Target sequence, an NlpC/P60 domain-containing protein from Pseudomonadota: MRALILSEARSWIGTPYHHQMSVKGAGCDCLGLVRGVWRALCGPEPEVLPPYAPDWSERTGIDTLSAAAGRWLVPLEALHARPGDVLLFRYAPNGFARHCAILSEPDRILHAWRGQSVCETALGPFWRRRISGAYAFPQN

Starting binder, a nanobody (VHH): QLQLVESGGGLVQAGGSMRLSCAASGSITGPVFGWHRQAPGKQRELVAAIGNRVAVYDDSVKGRFTISRDNTKNTVYLQMNSLKVEDTAVYYCARDLNFVTDEYYWGQGTQVTVSS

Predicted starting complex, target first:
């Protein structure tokens, strides 16, 4: 029933970019989109996320985005990712995850990126070479 | 063990209405349920699905069918209005167990027959 995930994620298209926000139509960041779909699909979020800064992972030495994904979502092989799965991205080789998106079609993603509203863009070579993890939404 | 029991099926005239119920035994807290149907000689197809705050419908039933849930009764409903002969099928309640493997738990089914 992955259609529920995609229907909810597409309903966020046009939500303005706001750091650490997750309110459909009002504001979200890349993680805020995934959090919004979680609430619509699964219910209340399992934890309150602390405020995060852009350099948090470097200050702590912990890949906080990947760690949160491992707590909330079910890890899977990136090659097996399907529409409705969450992708994480790193910008540098051996770097920490810095971005996330929802796979909407085999070659397209839904995300809020670089201050832009939620939109669907190509999963092209730039993003494919930067995939650092793939995750499914959980079912108990 | 988890059990899903459908009820409310039967014979109805075209244009009529019917409400199906899916009672879940045990403590069912899973967020995603669906109604599927299988007509004679056809594959089982998704009719509607419901999560915590989101629902989706097959295009053939949009505007006529409504999926809902009552968590206090551990029950999922399918309200079917403006029924057509082509809605004749066995209707199955399903719980989505695992998005990674597409594993579902199925009820036994309830027959819906729409007469002209």
């Amino acid at each position: 029933m992955r259609a529920l995930i995609l229907s909810e994620a597409r309903s966020w298209i046009g939500t303005p970019y706001h750091h650490q926000m997750s309110v459909k139509g009002a504001g979200c960041d890349c993680l805020g989109l995934v959090r919004g779909v979680w609430r619509a699909l699964c219910g209340p979020e399992p934890e309150v996320l602390p405020p995060y800064a852009p350099d948090w992972s470097e200050r702590t030495g912990i890949d906080t985005l990947s760690a949160a994904a491992g707590r909330w979502l079910v890890p899977l092989e990136a090659l097996h990712a399907r529409p409705g799965d969450v992708l994480l991205f790193r910008y540098a080789p051996n770097g920490f995850a810095r971005h996330c998106a929802i796979l909407s079609e085999p070659d397209r993603i839904l995300h809020a990126w670089r201050g832009q509203s939620v939109c669907e863009t190509a999963l092209g070579p730039f993003w494919r070479r930067r995939i650092s993890g793939a995750y499914a939404f959980p079912q108990n | 063990q988890l059990q899903l029991v459908e009820s409310g099926g039967g014979l109805v005239q075209a244009g009529g209405s019917m409400r199906l119920s899916c009672a879940a035994s045990g403590s069912i807290t899973g967020p995603v349920f669906g109604w599927h149907r299988q007509a004679p000689g056809k594959q089982r197809e998704l009719v509607a699905a419901i999560g915590n705050r989101v629902a989706v419908y097959d295009d053939s039933v949009k505007g006529r069918f409504t999926i809902s849930r009552d968590n206090t009764k551990n029950t999922v409903y399918l309200q079917m209005n403006s029924l057509k002969v082509e809605d004749t099928a066995v209707y199955y309640c399903a719980r989505d167990l695992n998005f990674v493997t597409d594993e579902y738990y199925w009820g036994q089914g309830t027959q819906v027959t729409v007469s002209s």

The site comprised two helical stretches of the target, R2 to E8 and R39 to C42, and loop residues including M1, G43, V74, R82 and A136 to N140. Numbering is sequential along each chain and follows no antibody scheme. All structures and outcomes were computed, and nothing was measured at the bench.

## Mutant 1: V54Y

Binder V54, in CDR2, rested against target L4 and A40. Our calculations indicated that V54Y strongly disfavored complex formation, so the start remained the running best. The mutant could not be placed reliably on the target. The space between the two helices was probably too small for an aromatic ring.

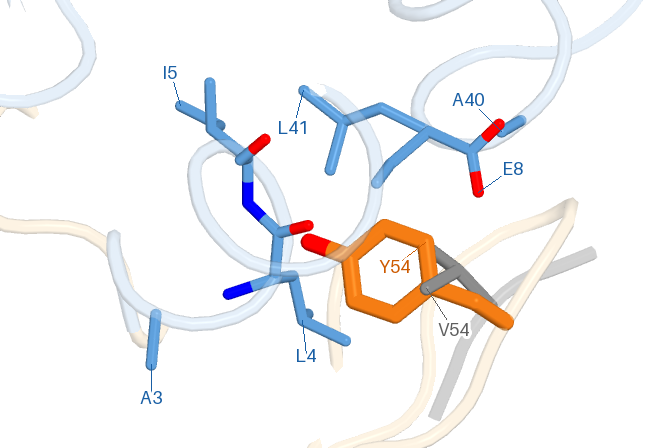
V54Y laid onto the earlier pose, with the old side chain gray, the new one orange and target residues including L4 and A40 blue. These views use one predicted model apiece and draw its polar contacts as dashes; the discussion ignores those that don't recur across predictions.

## Mutant 2: D102K

In CDR3, binder D102 formed a salt bridge with target R82. With D102K, affinity was predicted to fall sharply, and the substitution was dropped. No dependable complex emerged. The reversal presumably replaced an attraction with repulsion from the target's arginines.

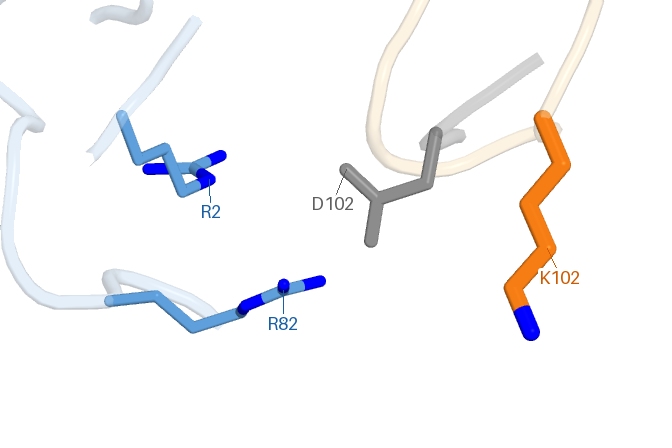
D102K with target R2 and R82.

## Mutant 3: A49Y

Binder A49, in CDR2, lay against target M1 and L4. The A49Y mutant was predicted to bind far less tightly than the running best and was set aside. Its placement was uncertain, but tyrosine likely could not fit where a methyl group had sat.

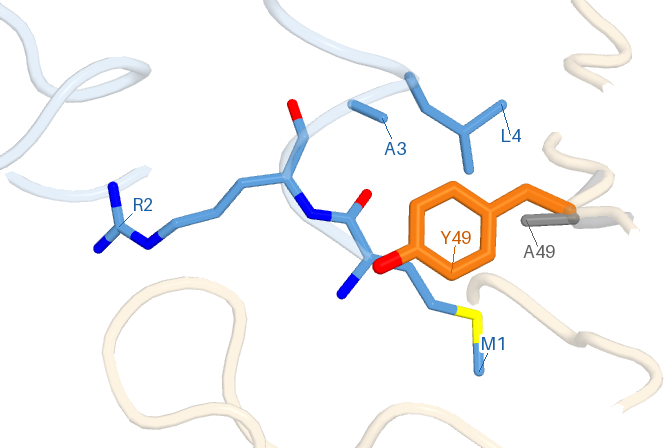
A49Y laid onto the earlier pose, with target M1 to L4.

## Mutant 4: N52Q

Binder N52, in CDR2, hydrogen-bonded to the backbone of target R39, made main-chain hydrogen bonds with A40 and L41, and touched C42 and G43. Following N52Q, the target was expected to be bound better, and this mutant became the running best.

Q52 gave up the bond to R39, kept the other contacts and added packing against target L41. Elsewhere, binder V32 gained a backbone hydrogen bond to target Q139 and binder D102 a salt bridge with target R2, while binder V32 and F99 lost contact with L41. The longer side chain may have fitted the end of the helix more comfortably.

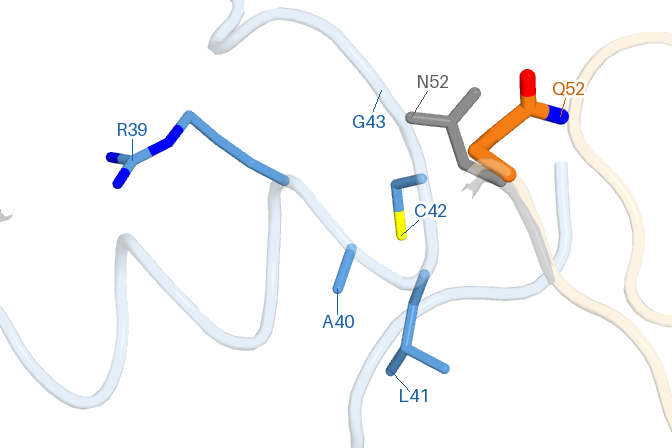
N52Q with target R39 to G43.

## Mutant 5: D102F

Binder D102 now paired with both R2 and R82 of the target. Carrying D102F, the binder formed a much weaker modelled interaction, and the aspartate was retained. No reliable pose was obtained. Since an uncharged replacement had fared badly, as lysine had, loss of the negative charge was the simplest explanation for both.

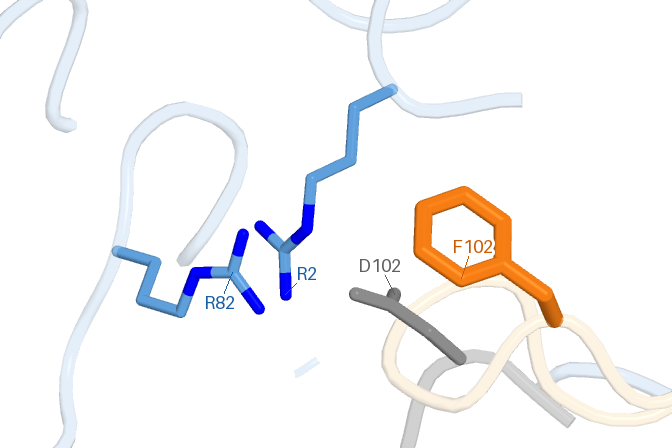
D102F with target R2 and R82.

## Mutant 6: D96L

Binder D96, in CDR3, hydrogen-bonded to the backbone of target M1 and leaned on Q139. The calculations indicated that D96L strongly favored complex formation, and it joined N52Q in the running best.

L96 packed against both M1 and Q139. Binder V32 and F99 regained target L41, while binder H36 and A49 lost M1. Burying a carboxylate is costly, so nonpolar contact with the methionine was plausibly worth more than the lost hydrogen bond.

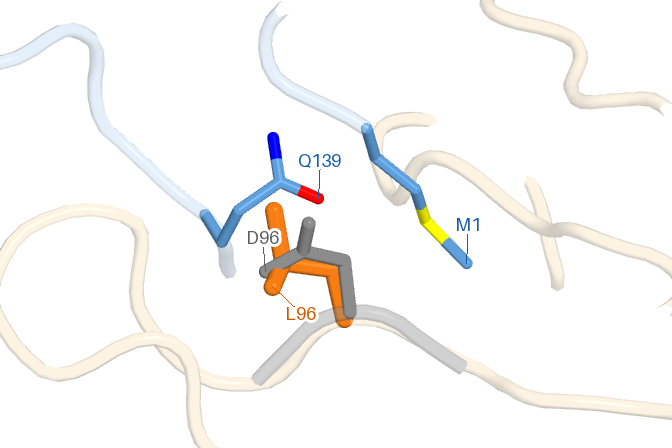
D96L with target M1 and Q139.

## Mutant 7: A55S

Binder A55, in CDR2, only grazed target L4 and S7. With A55S, predicted affinity held steady, and the running best was unchanged. Serine made the same marginal contacts, suggesting that its hydroxyl had little to engage.

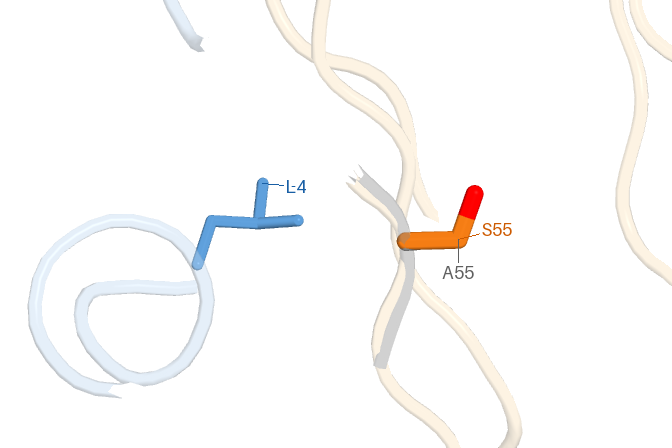
A55S with target L4.

## Mutant 8: V32L

Binder V32, in CDR1, contacted target M1, L4, L41 and Q139, and its backbone hydrogen-bonded to Q139. The V32L mutant was predicted to bind less tightly than the running best and was not kept.

L32 held on to L41 and Q139 but lost M1 and L4. Binder F99 also lost target L41, and binder D102 its bridge to target R2. Leucine branches farther from the backbone than valine, which may have disturbed the surrounding fit.

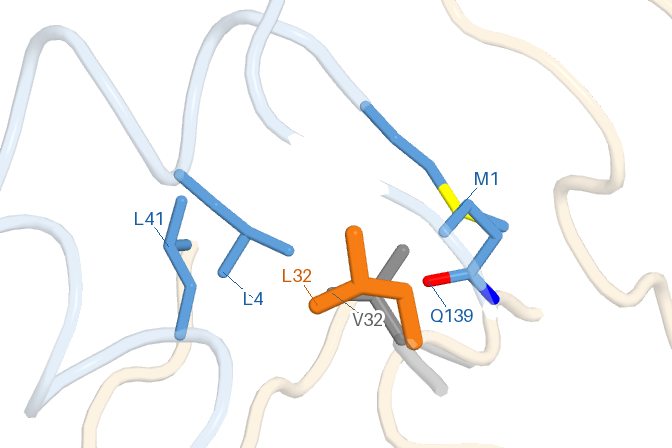
V32L with target M1, L4, L41 and Q139.

## Mutant 9: V100I

In CDR3, binder V100 touched target V74 and hydrogen-bonded through its backbone to R82. Following V100I, the target was expected to be bound about as well as before, so valine stayed. I100 kept both contacts and also reached target L76 and A136, while the bridge from binder D102 to target R2 disappeared. The wider contact apparently brought no net benefit.

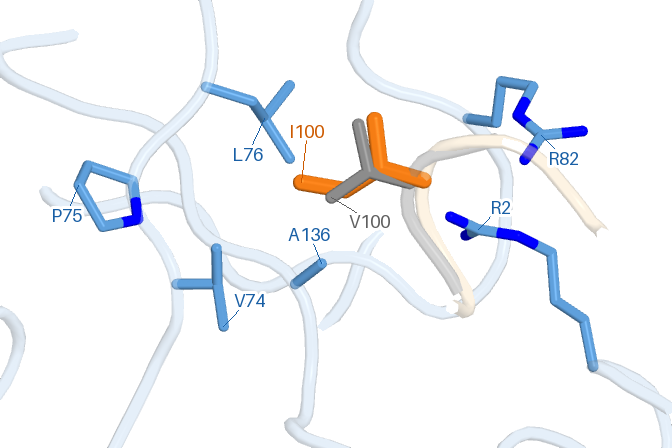
V100I with target residues including V74, L76, R82 and A136.

## Mutant 10: G51E

Binder G51, in CDR2, lay just within reach of target L4, A40 and L41. Carrying G51E, the binder formed a far weaker computed interaction, and the substitution was discarded. No trustworthy binding geometry was found. Glutamate probably forced both bulk and charge into a tight, nonpolar space.

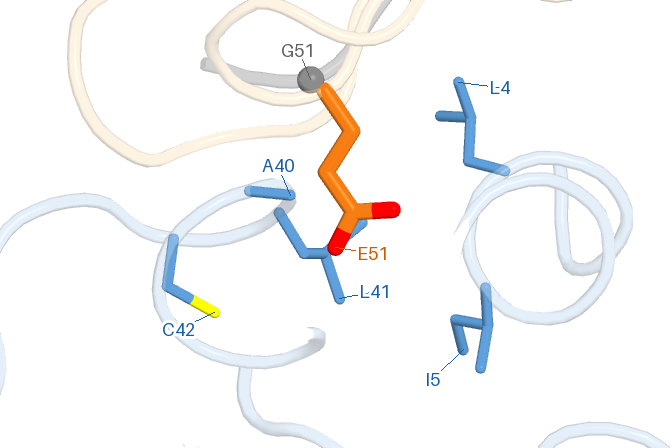
G51E laid onto the earlier pose, with target residues including L4, A40 and L41.

## Mutant 11: P31L

In the running best, binder P31 of CDR1 only brushed target Q139. Our calculations indicated that P31L favored complex formation, and it was carried forward with N52Q/D96L.

L31 itself scarcely met target Q139 and N140, but the backbone of neighboring binder G30 gained a hydrogen bond to Q139. The benefit may have been indirect, with removal of the proline ring letting the loop adjust.

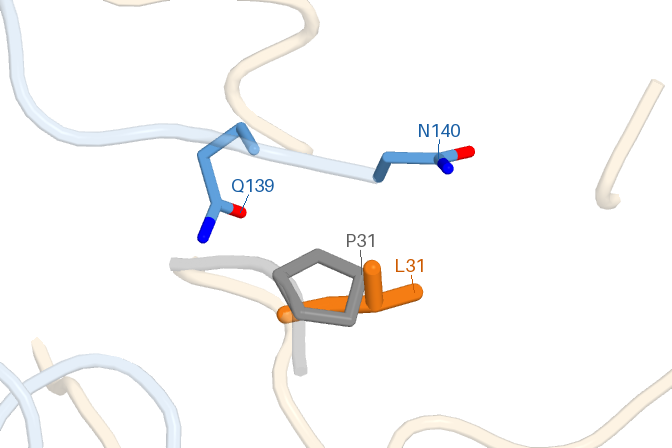
P31L with target Q139 and N140.

## Mutant 12: V56Q

Binder V56, in CDR2, sat against target A3 and L4. With V56Q, predicted affinity fell steeply, and valine was retained. Q56 made no consistent contact with the target. Binder G30 also lost its bond to target Q139, and binder V32 its packing against M1 and L4. A longer, polar side chain seemed to unseat this nonpolar patch, with effects reaching CDR1.

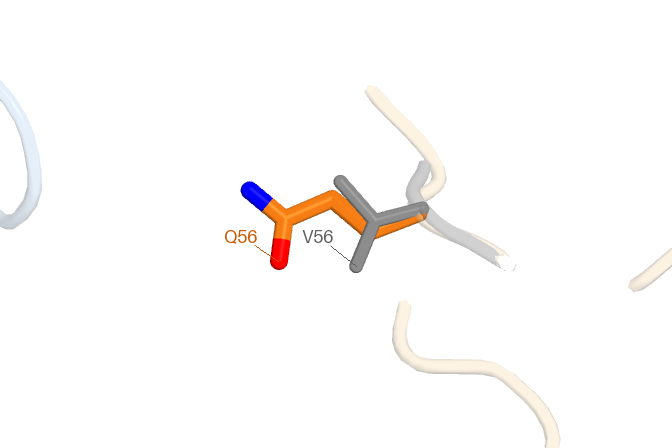
V56Q with the old binder laid onto the new pose and no target residue near enough to draw.

## Mutant 13: L96Y

Binder L96 lay against target M1 and Q139. The L96Y mutant was predicted to bind less tightly than the running best, so leucine stayed. Y96 kept M1 but lost Q139, and binder F99 gained contact with M1 as binder V32 lost it. Of the residues tried here, a medium-sized aliphatic one appeared to suit the space best.

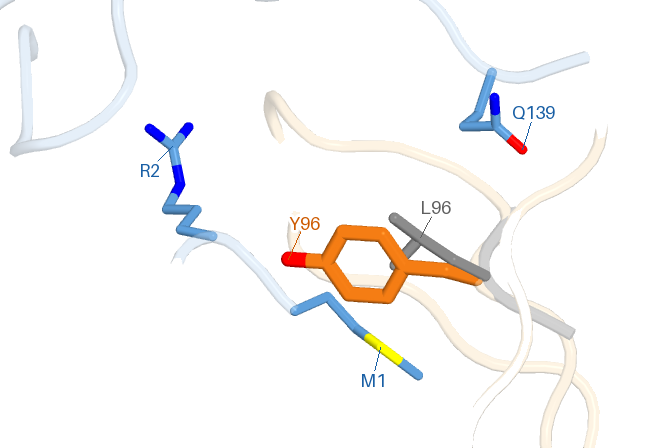
L96Y with target M1, R2 and Q139.

## Mutant 14: Q52Y

Binder Q52 made main-chain hydrogen bonds with target A40 and L41 and packed along L41 to G43. Following Q52Y, the target was expected to be bound about equally well, and glutamine was kept.

Y52 preserved the hydrogen bonds and traded packing against L41 for target P44, while binder R53 lost its packing against target R39. This position seemed to have room to spare, and reach beyond that of asparagine may have mattered more than a particular chemistry.

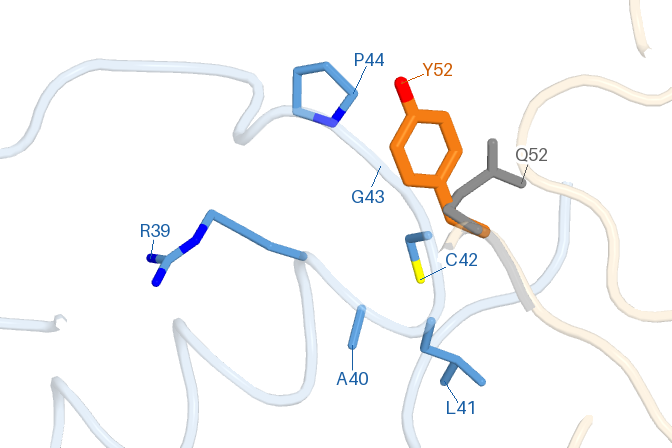
Q52Y with target R39 to P44.

## Mutant 15: Y104F

Binder Y104, in CDR3, rested on target M1. Carrying Y104F, the binder formed a modelled interaction that roughly matched that of the running best, which stood. F104 still met M1, and binder F99 replaced binder V32 among the methionine's partners. The hydroxyl appeared dispensable.

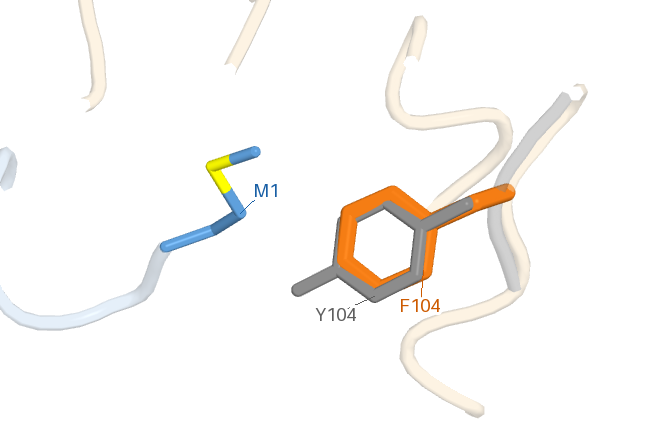
Y104F with target M1.

## Mutant 16: I50G

Binder I50, in CDR2, made only glancing contact with target L4. The calculations indicated that I50G disfavored complex formation, and it was dropped. The contacts were unchanged and did not explain the result. Glycine may have loosened the binder's own structure beneath CDR2.

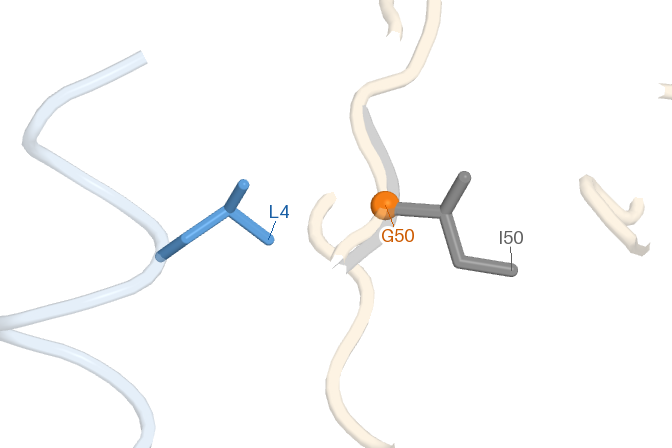
I50G with target L4.

## Mutant 17: V32I

Binder V32 now touched target M1, L4 and Q139, with its backbone bond to Q139 intact. With V32I, affinity was predicted to hold steady, and valine remained.

I32 kept Q139, gained L41 and lost M1 and L4, while binder R53 shifted its packing from target R39 to A40. Leucine had also lost M1 and L4, so that loss alone was unlikely to explain its penalty. Branching next to the backbone, shared by valine and isoleucine, may have been what counted.

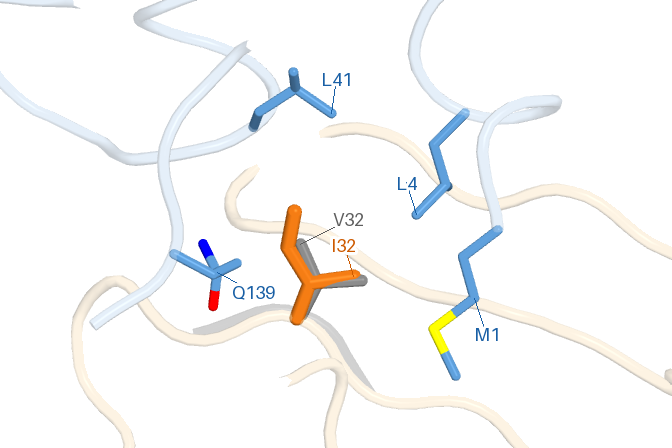
V32I with target M1, L4, L41 and Q139.

## Mutant 18: Y104G

Binder Y104 still lay against target M1. The Y104G mutant was predicted to bind far less tightly than the running best and was not kept. It yielded no credible pose. Given that phenylalanine was tolerated, the ring probably mattered, whether by covering M1 or by supporting CDR3.

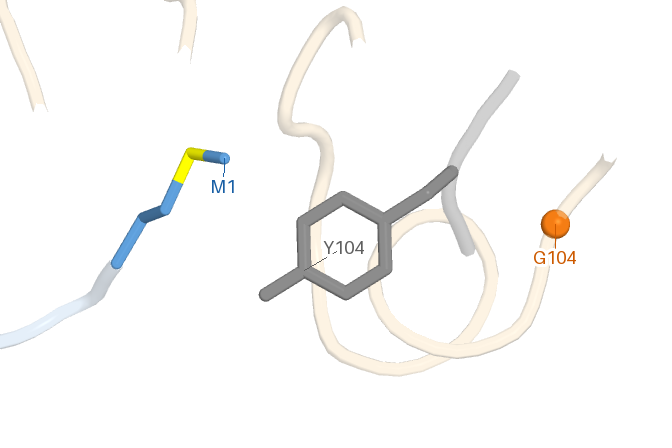
Y104G laid onto the earlier pose, with target M1.

## The resulting design

The best design overall carried P31L/N52Q/D96L. It was predicted to bind far better than the start, and its interface was modelled with confidence.

Its sequence: QLQLVESGGGLVQAGGSMRLSCAASGSITGLVFGWHRQAPGKQRELVAAIGQRVAVYDDSVKGRFTISRDNTKNTVYLQMNSLKVEDTAVYYCARLLNFVTDEYYWGQGTQVTVSS

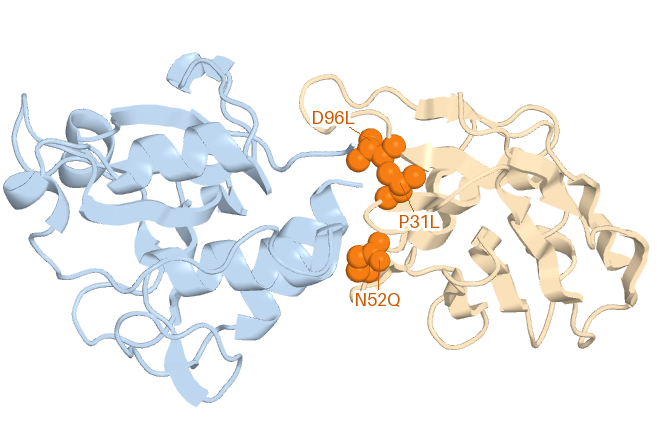
The whole final complex, with the target pale blue, the binder pale orange and side chains that differ from the start as orange spheres.

## What this target wants from a binder

The predictions favored closely fitted nonpolar side chains around target M1 and L4. On the binder, that meant leucine at 96, an aromatic ring at 104, valine or isoleucine at 32, and the compact A49, G51, V54 and V56. Binder F99 packed broadly against target R2, I5, L41, F137 and Q139, but was never varied.

Around this core, they favored a negative charge at binder 102, facing target R82, and glutamine or tyrosine at binder 52, where CDR2 bonded to the backbone of target A40 and L41. Leucine was preferred to proline at binder 31, and isoleucine to glycine at 50, although neither position made much direct contact.

The changes to avoid, by these predictions, were bulky rings at binder 49, 54 or 96, leucine at 32, long polar or charged side chains at 51 or 56, removal of the side chain at 50 or 104, and loss of the acid at 102.